Side-chain changes in a nanobody against a DUF1540 protein

The target is a DUF1540 domain-containing protein from Agathobacter.

Target sequence: MTRLDCNVEKCAYNADNCCKLREIDVKGTKAKKACDTQCGSFSNKACDCEVSAELAIHKETDVHCDAAKCKYNDHNSCMANQIGIKKNCTPNKCSTECASFECQA

Starting nanobody, numbered sequentially along the chain: EVQLVESGGRLVRTGGSLRLSCAASGDIYRISNVGWFRQAPGKEREVVAEIQIRDGDPWHADFVKGRFTISRDNAKNTVYLQMNSLKPEDTAVYYCAAVLRFSDFKHRIHWGQGTQVTVSS

Computed backbone of the complex, before any changes:
Amino acid sequence: MTRLDCNVEKCAYNADNCCKLREIDVKGTKAKKACDTQCGSFSNKACDCEVSAELAIHKETDVHCDAAKCKYNDHNSCMANQIGIKKNCTPNKCSTECASFECQA
Amino acid sequence: EVQLVESGGRLVRTGGSLRLSCAASGDIYRISNVGWFRQAPGKEREVVAEIQIRDGDPWHADFVKGRFTISRDNAKNTVYLQMNSLKPEDTAVYYCAAVLRFSDFKHRIHWGQGTQVTVSS
């Protein structure tokens, strides 16, 4: 379990800079920088047909991550005590990144 | 596909106790956590408690802390809600729901049919 801060307000599972999911996936198999990663569990609030409002808000989330070059990655599990997920939106698309990614050479 | 069957709802007196069961079947390996939710007449459905399946980590809403306890039985693929010190305001249809570990967002939450709990004065 990792303390998760997430500022992606457009995500259906975001509330109070926390996540309503108990588990998330961070994607970035070839990532060398934070901006090469993304939250694979993101769901756009505008397109969400599922009623997620009833889910509880959690401060800690189990983070599965395929960014093998991150120093916190251990067998596709995030071992950091705390991470941040940040928005990275363009006019045509809203995306995410793990702001806590640190490349380990 | 995941299927959930609730059972155990009935009429009880104020101050009484009741245990609800949520039996899971099908693709149960996909379940990340199970929650109990309730909907009283004329009100929106609200979360009561959740439990993470992997490690059994429980969470309880503040309005039920000290009275309700969520738990799991790994061998039976069943999640329980032990309800003590019941009050008339606990009267509702209780639903269990499974949150899947990985799915498209349209199929992440699977709901049971609900079980009625009625608490008399």

All structures and outcomes here are computed predictions, and none has been checked by experiment.

Trial 1 makes the changes R54N/D57E/R108I in the starting nanobody, and predicted binding is greatly reduced. Beforehand, the binder's CDR2 forms salt bridges from R54 to target E23 and D62 and from D57 to target R22, while R108 in CDR3 rests against target Y13 and L21. The variant cannot be placed reliably on the target. Losing the charge of R54 is a plausible cause, but the three effects cannot be separated.

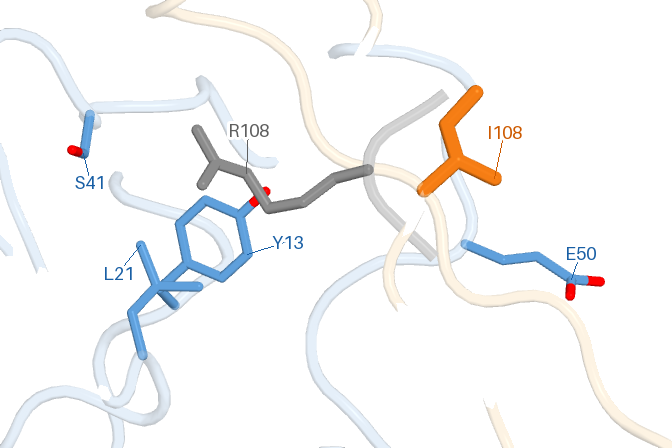
R108I beside target Y13, L21, S41 and E50, with the old side chain gray, the new one orange and target residues blue. In every panel, a dashed line is a polar contact in that particular model; the description keeps to bonds found in a majority of the models.

Trial 2, E50T in CDR2, sharply reduces predicted binding. The binder's E50 hydrogen bonds to H58 and the backbone of A56, both in a target loop. Threonine is shorter and uncharged, so it probably cannot reach these partners, although there is no dependable structure to confirm this.

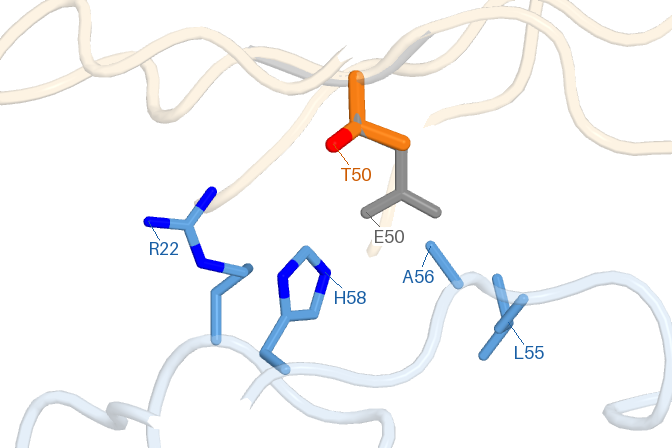
E50T laid onto the earlier design's pose, near target A56 and H58.

Trial 3 tries E50L, and predicted binding is again greatly reduced. Leucine is closer to glutamate in size, but its side chain cannot hydrogen bond to target A56 or H58. The modelled complex is uncertain, yet the result suggests that hydrophobic bulk is no substitute for the carboxylate.

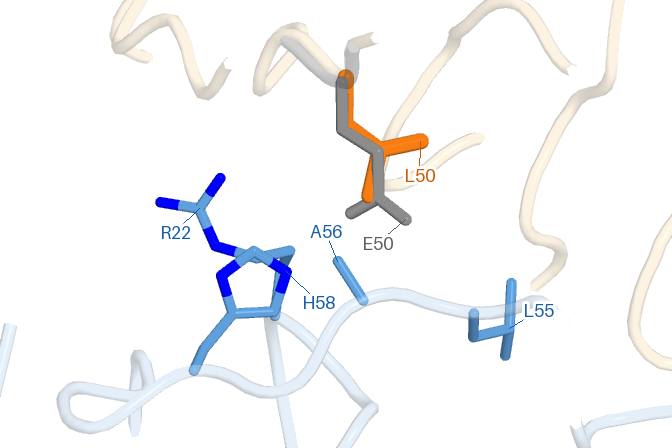
E50L overlaid on the earlier pose, with target L55, A56 and H58.

With I109Y in trial 4, predicted binding is far lower. In CDR3, I109 lies against target E50 and L55, and its backbone hydrogen bonds to that same target glutamate. No reliable arrangement emerges with tyrosine, whose long ring may fit poorly in a space that suits a compact aliphatic group.

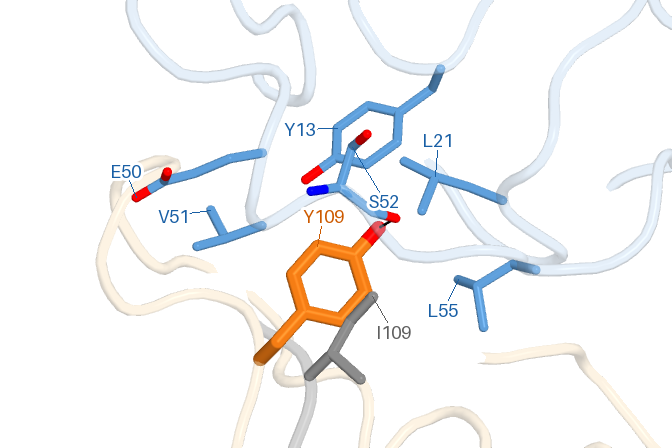
I109Y among target E50, V51, S52 and L55.

Trial 5 introduces H107W in CDR3 and reduces predicted binding, though less severely. The histidine only grazes target E50, so lost contacts hardly explain the result. The larger tryptophan may be difficult to accommodate, but its placement is unresolved.

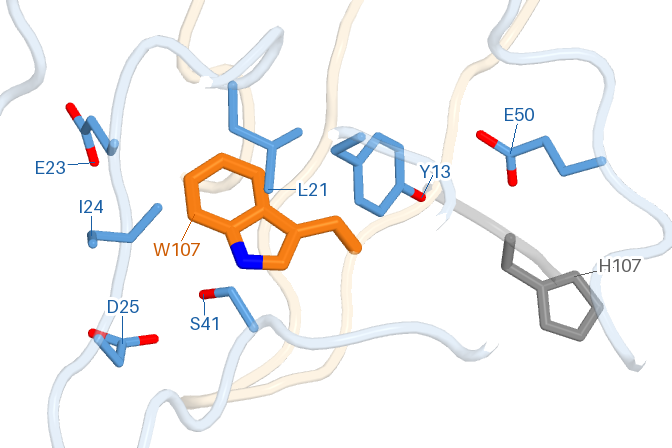
H107W laid onto the earlier pose, near target Y13, L21 and E50.

Trial 6 combines E50R/R101L/F105M, and predicted binding is greatly reduced. The binder gives up the carboxylate that bonds to target A56 and H58, the arginine that pairs with target E23, and the ring that touches target C47. No trustworthy complex results. The earlier changes at binder position 50 make E50R a suspect, without clearing the other two.

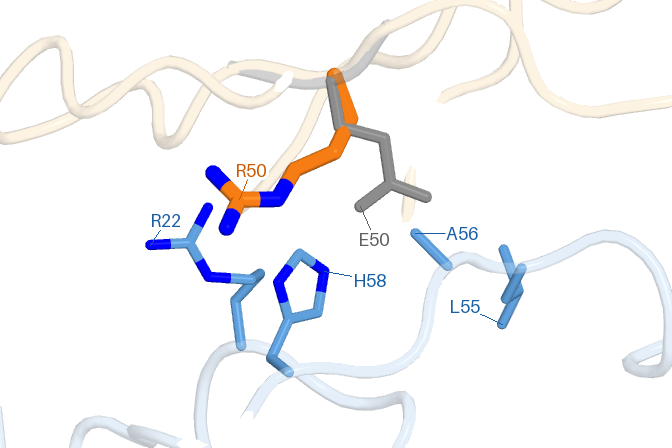
E50R superimposed on the earlier pose, with target R22, A56 and H58.

In trial 7, V99Y brings a large reduction in predicted binding. This CDR3 valine makes only glancing contact with target L21 and L55. A bigger side chain could in principle fill such a gap, but the variant has no well-defined position on the target, perhaps because tyrosine needs more room than is available.

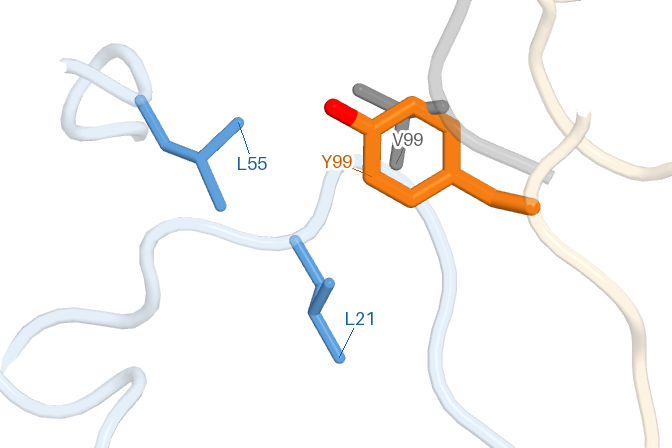
V99Y next to target L21 and L55.

Trial 8, V99I/R108F/I109Y, also leaves predicted binding greatly reduced. The three original CDR3 residues face a largely hydrophobic surface that includes target Y13, L21 and L55, and the new contacts cannot be assigned. I109Y is damaging alone, so the trial says little about its companions. The starting design is still the running best.

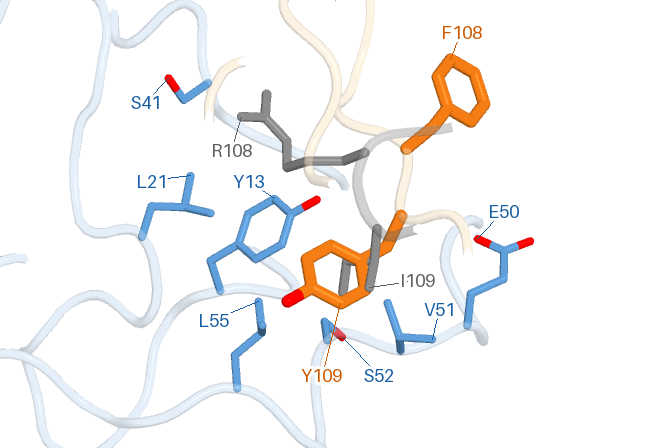
I109Y and R108F with target Y13, L21, E50 and L55.

Trial 9 makes the CDR2 change Q52Y, and predicted binding is improved. Glutamine leans only on target R22, whereas tyrosine lies against target M1, R22, E23 and D62 and hydrogen bonds to both acids. A broad ring with a polar tip appears to suit this charged surface. Binder R54 loses its salt bridge to target E23 and its hydrogen bond to target H64, apparently an affordable cost. Q52Y is carried forward.

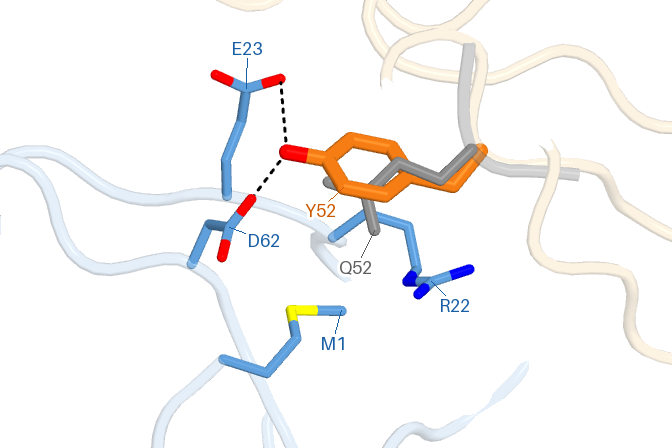
Q52Y with target M1, R22, E23 and D62.

Trial 10 adds E50H to this running best, and predicted binding is sharply reduced. Binder E50 still hydrogen bonds to target H58 before the change, and afterwards the complex is too uncertain to interpret. Histidine can form hydrogen bonds too, which suggests that the charge or geometry of glutamate matters beyond simple polarity.

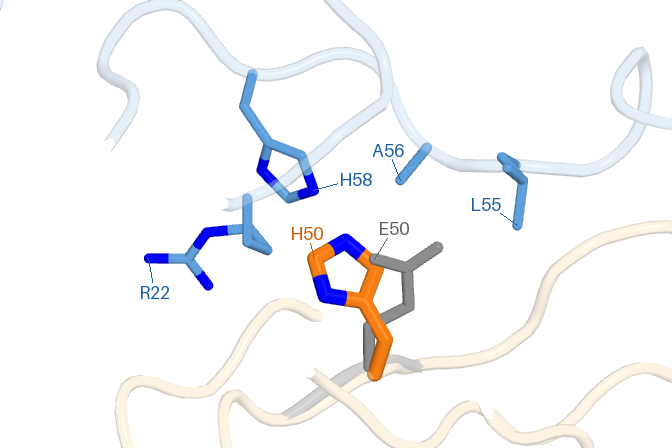
E50H laid onto the earlier pose, beside target A56 and H58.

In trial 11, R108T improves predicted binding. Arginine rests on target Y13 and L21 and makes a backbone hydrogen bond to target E50, while threonine has no lasting contact. The gains lie elsewhere: binder R54 recovers its salt bridge to target E23, V99 settles against target L55, and R101 pairs with target D25. Meanwhile binder V47 loses contact with target E54, and Y52 loses its hydrogen bond to target E23. The change may let CDR3 sit differently, to the benefit of other residues. R108T joins Q52Y in the running best.

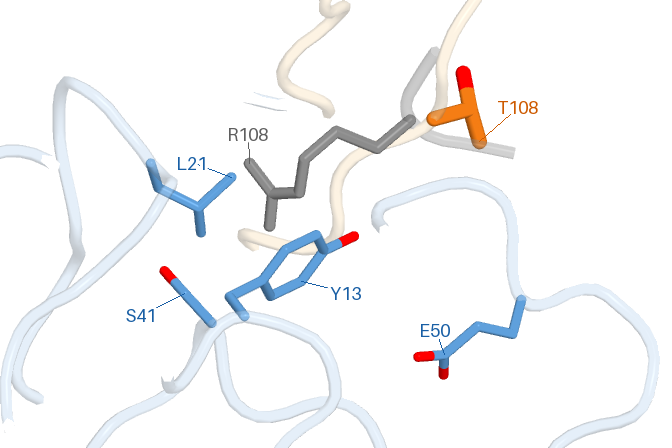
R108T near target Y13, L21, S41 and E50.

Trial 12 alters CDR3 with R101K/F105K/H107I, and predicted binding is greatly reduced. In the running best, R101 bridges target E23 and D25, F105 lies against target D25 and K27, and H107 touches target L21. The variant yields no reliable complex. Lysine may span the acids less well than arginine's broad guanidinium group, but any of the changes could contribute.

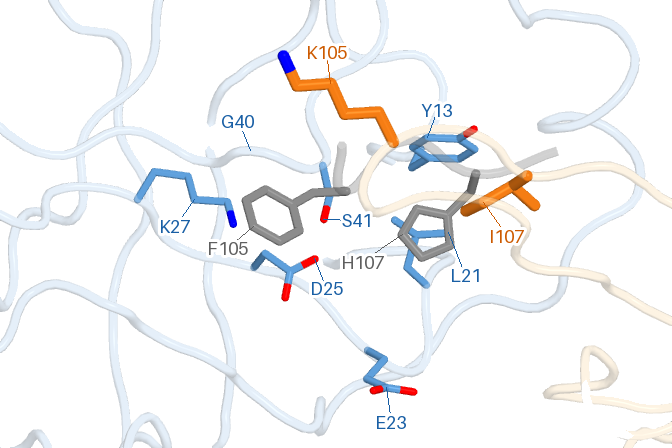
F105K and H107I with target Y13, L21, D25 and K27.

Trial 13, Y52L/R54K/H107R, reduces predicted binding by a wide margin. Binder L52 keeps contact with target R22 and E23 but loses M1 and D62, and K54 pairs with target D62 alone. Binder R107 gains a salt bridge to target D25 and a hydrogen bond to the E23 backbone, while R101 loses its own bridge to D25. The arginines may compete for one acid, although the thinner CDR2 contacts could equally explain the outcome.

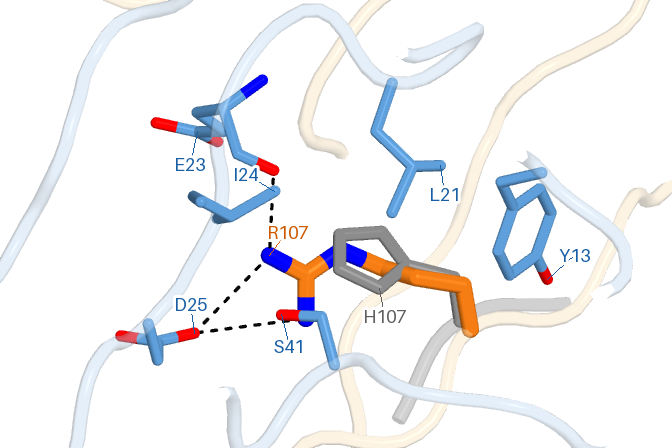
H107R among target Y13, L21, E23 and D25.

With H107P in trial 14, predicted binding is greatly reduced. Locally little is lost, since proline keeps the backbone hydrogen bond to target Y13 and touches both Y13 and L21. However, binder F105 leaves target K27, K106 loses its hydrogen bond to the backbone of target G40, and R54 loses its bridge to target E23. Proline's constrained backbone may disturb how the surrounding loop sits.

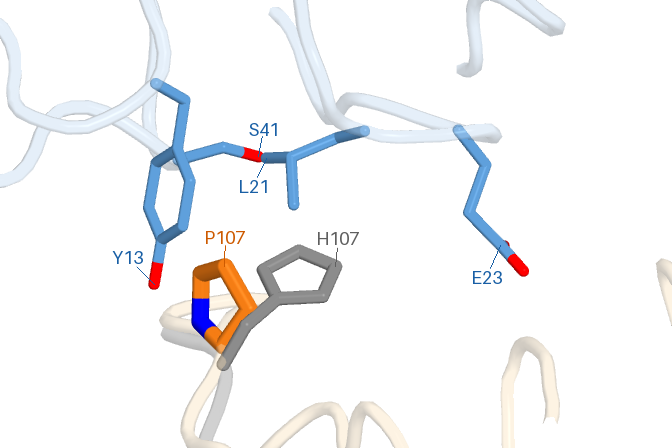
H107P with target Y13, L21, E23 and S41.

Trial 15 combines E50L/H107W/I109S and strongly reduces predicted binding. The first two changes were each unfavorable in the starting design, and serine removes most of the hydrophobic side chain that now meets target V51 and L55. With no dependable structure for the variant, the loss cannot be apportioned.

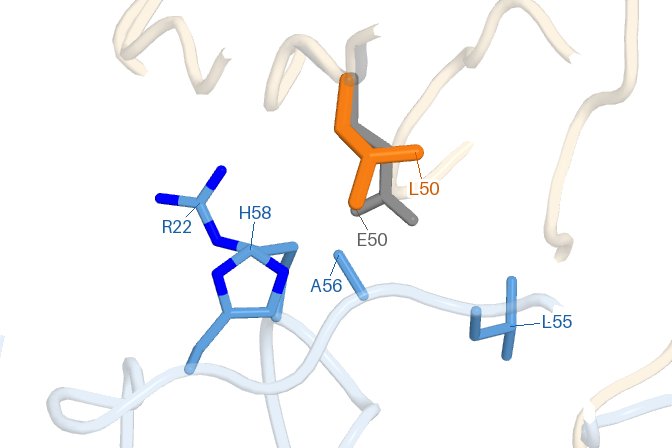
E50L overlaid on the earlier pose, near target R22, A56 and H58.

Trial 16, K106R in CDR3, leaves predicted binding essentially unchanged. Lysine hydrogen bonds to the backbone of target G40 and F42. Arginine finds no stable partner, and binder F105 also loses its backbone bond to target S41. The contacts do not explain why this costs so little, and the running best keeps K106.

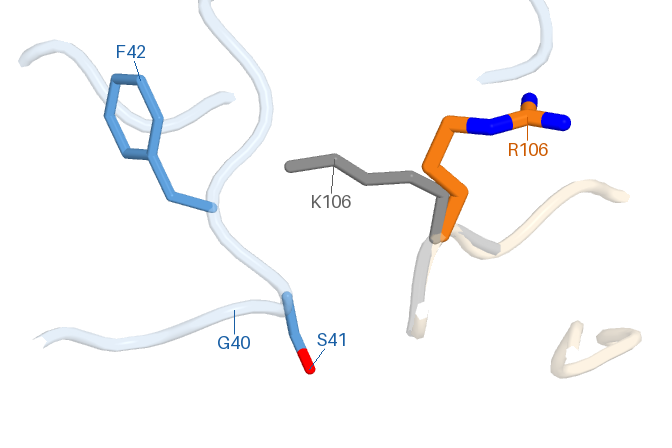
K106R beside target G40, S41 and F42.

In trial 17, Y52H greatly reduces predicted binding. Histidine touches target R22 and hydrogen bonds to E23, but no longer reaches M1 or D62. Binder S32 and D57 also lose hydrogen bonds to target E23 and R22, respectively, although R101 gains contact with target H64. Like glutamine and leucine, histidine seems to lack the reach of tyrosine.

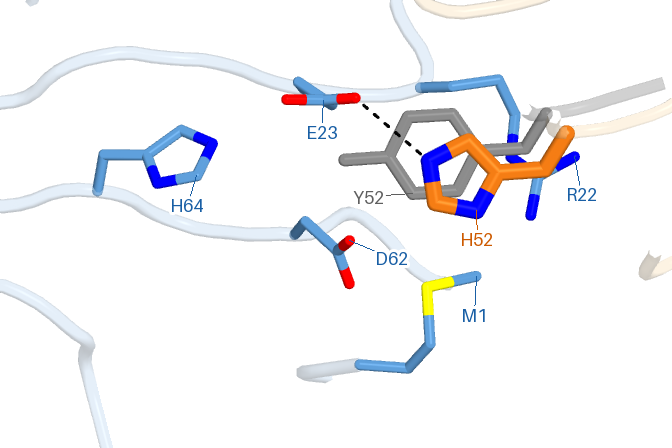
Y52H with target M1, R22, E23 and D62.

Trial 18 makes the changes N33T/F105G/T108R, and predicted binding is improved. In CDR1, T33 only brushes target R22, which asparagine contacted more fully. Binder G105 gives up the ring's contacts with target D25 and K27 but keeps the backbone hydrogen bond to S41. The restored R108 has no persistent target contact, so threonine is not required there. Elsewhere, binder R101 gains contact with target H64, and D57 loses a backbone bond to target R22. These contacts do not readily explain the improvement. Glycine might let CDR3 relax, but no change is isolated, and all three are carried forward.

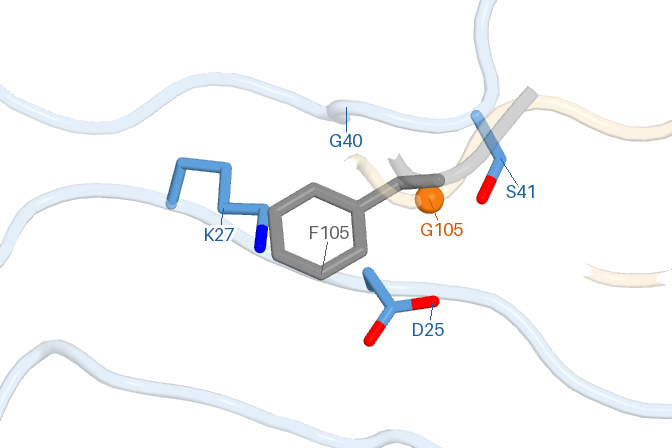
F105G near target D25, K27, G40 and S41.

Trial 19 tries I109L, and predicted binding is about the same. Isoleucine lies against target V51 and S52, both helical, and against L55, whereas leucine keeps only V51. A similarly sized aliphatic residue seems tolerated despite its narrower contact. The running best retains I109.

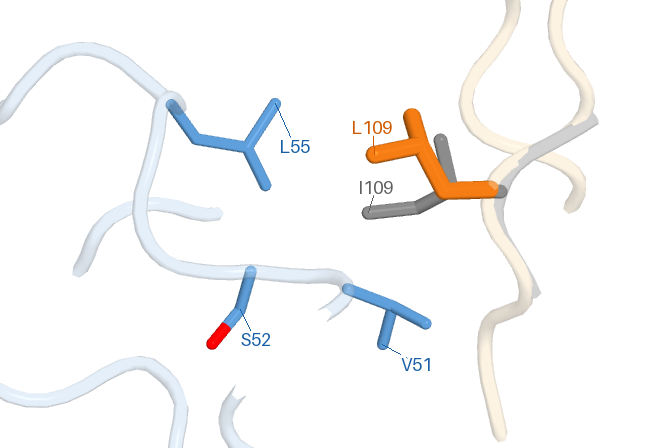
I109L beside target V51, S52 and L55.

The highest-ranked variant in the series is that of trial 18, with predicted binding greatly improved over the start and a confidently modelled interface. Its net changes are N33T/Q52Y/F105G, since position 108 has returned to arginine.

Final sequence: EVQLVESGGRLVRTGGSLRLSCAASGDIYRISTVGWFRQAPGKEREVVAEIYIRDGDPWHADFVKGRFTISRDNAKNTVYLQMNSLKPEDTAVYYCAAVLRFSDGKHRIHWGQGTQVTVSS

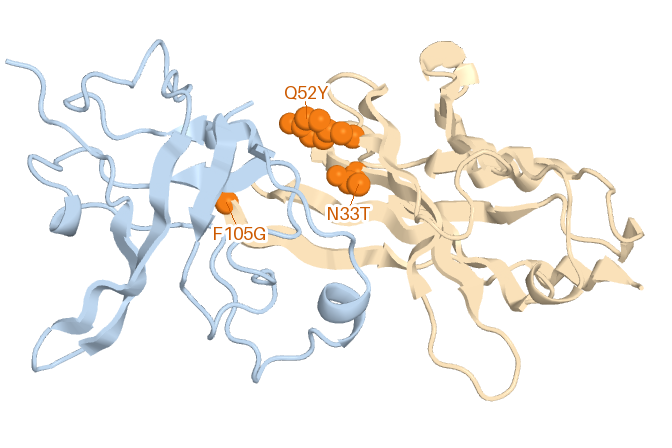
The whole final complex, with the target pale blue, the binder pale orange and side chains that differ from the start as orange spheres.

The predictions favor a binder that complements the target's acidic strand residues E23, D25 and D62. Arginines at binder positions 54 and 101 supply salt bridges, S32 hydrogen bonds to target E23, and D57 pairs with the neighboring target R22. Tyrosine is preferred at position 52, where it combines broad packing with a hydrogen bond to target D62. Binder position 50 favors glutamate, facing target A56 and H58. Single changes support the preferences at 50 and 52, while those at 54, 57 and 101 rest on modelled contacts and combined changes.

Around target V51, E54 and L55, the predictions favor compact aliphatic side chains, with valine at binder position 99 and isoleucine or leucine at 109. The binder's framework residues F37, R45 and W111 also cover this region, and W59 in CDR2 meets target A56 and H58, though none of these is varied. In CDR3, histidine is preferred at 107, position 105 can hold target S41 through its backbone alone, and 108 need not touch the target. The changes to avoid, as modelled, are replacing binder E50, shrinking Y52, putting tyrosine at 99 or 109, and placing proline or tryptophan at 107.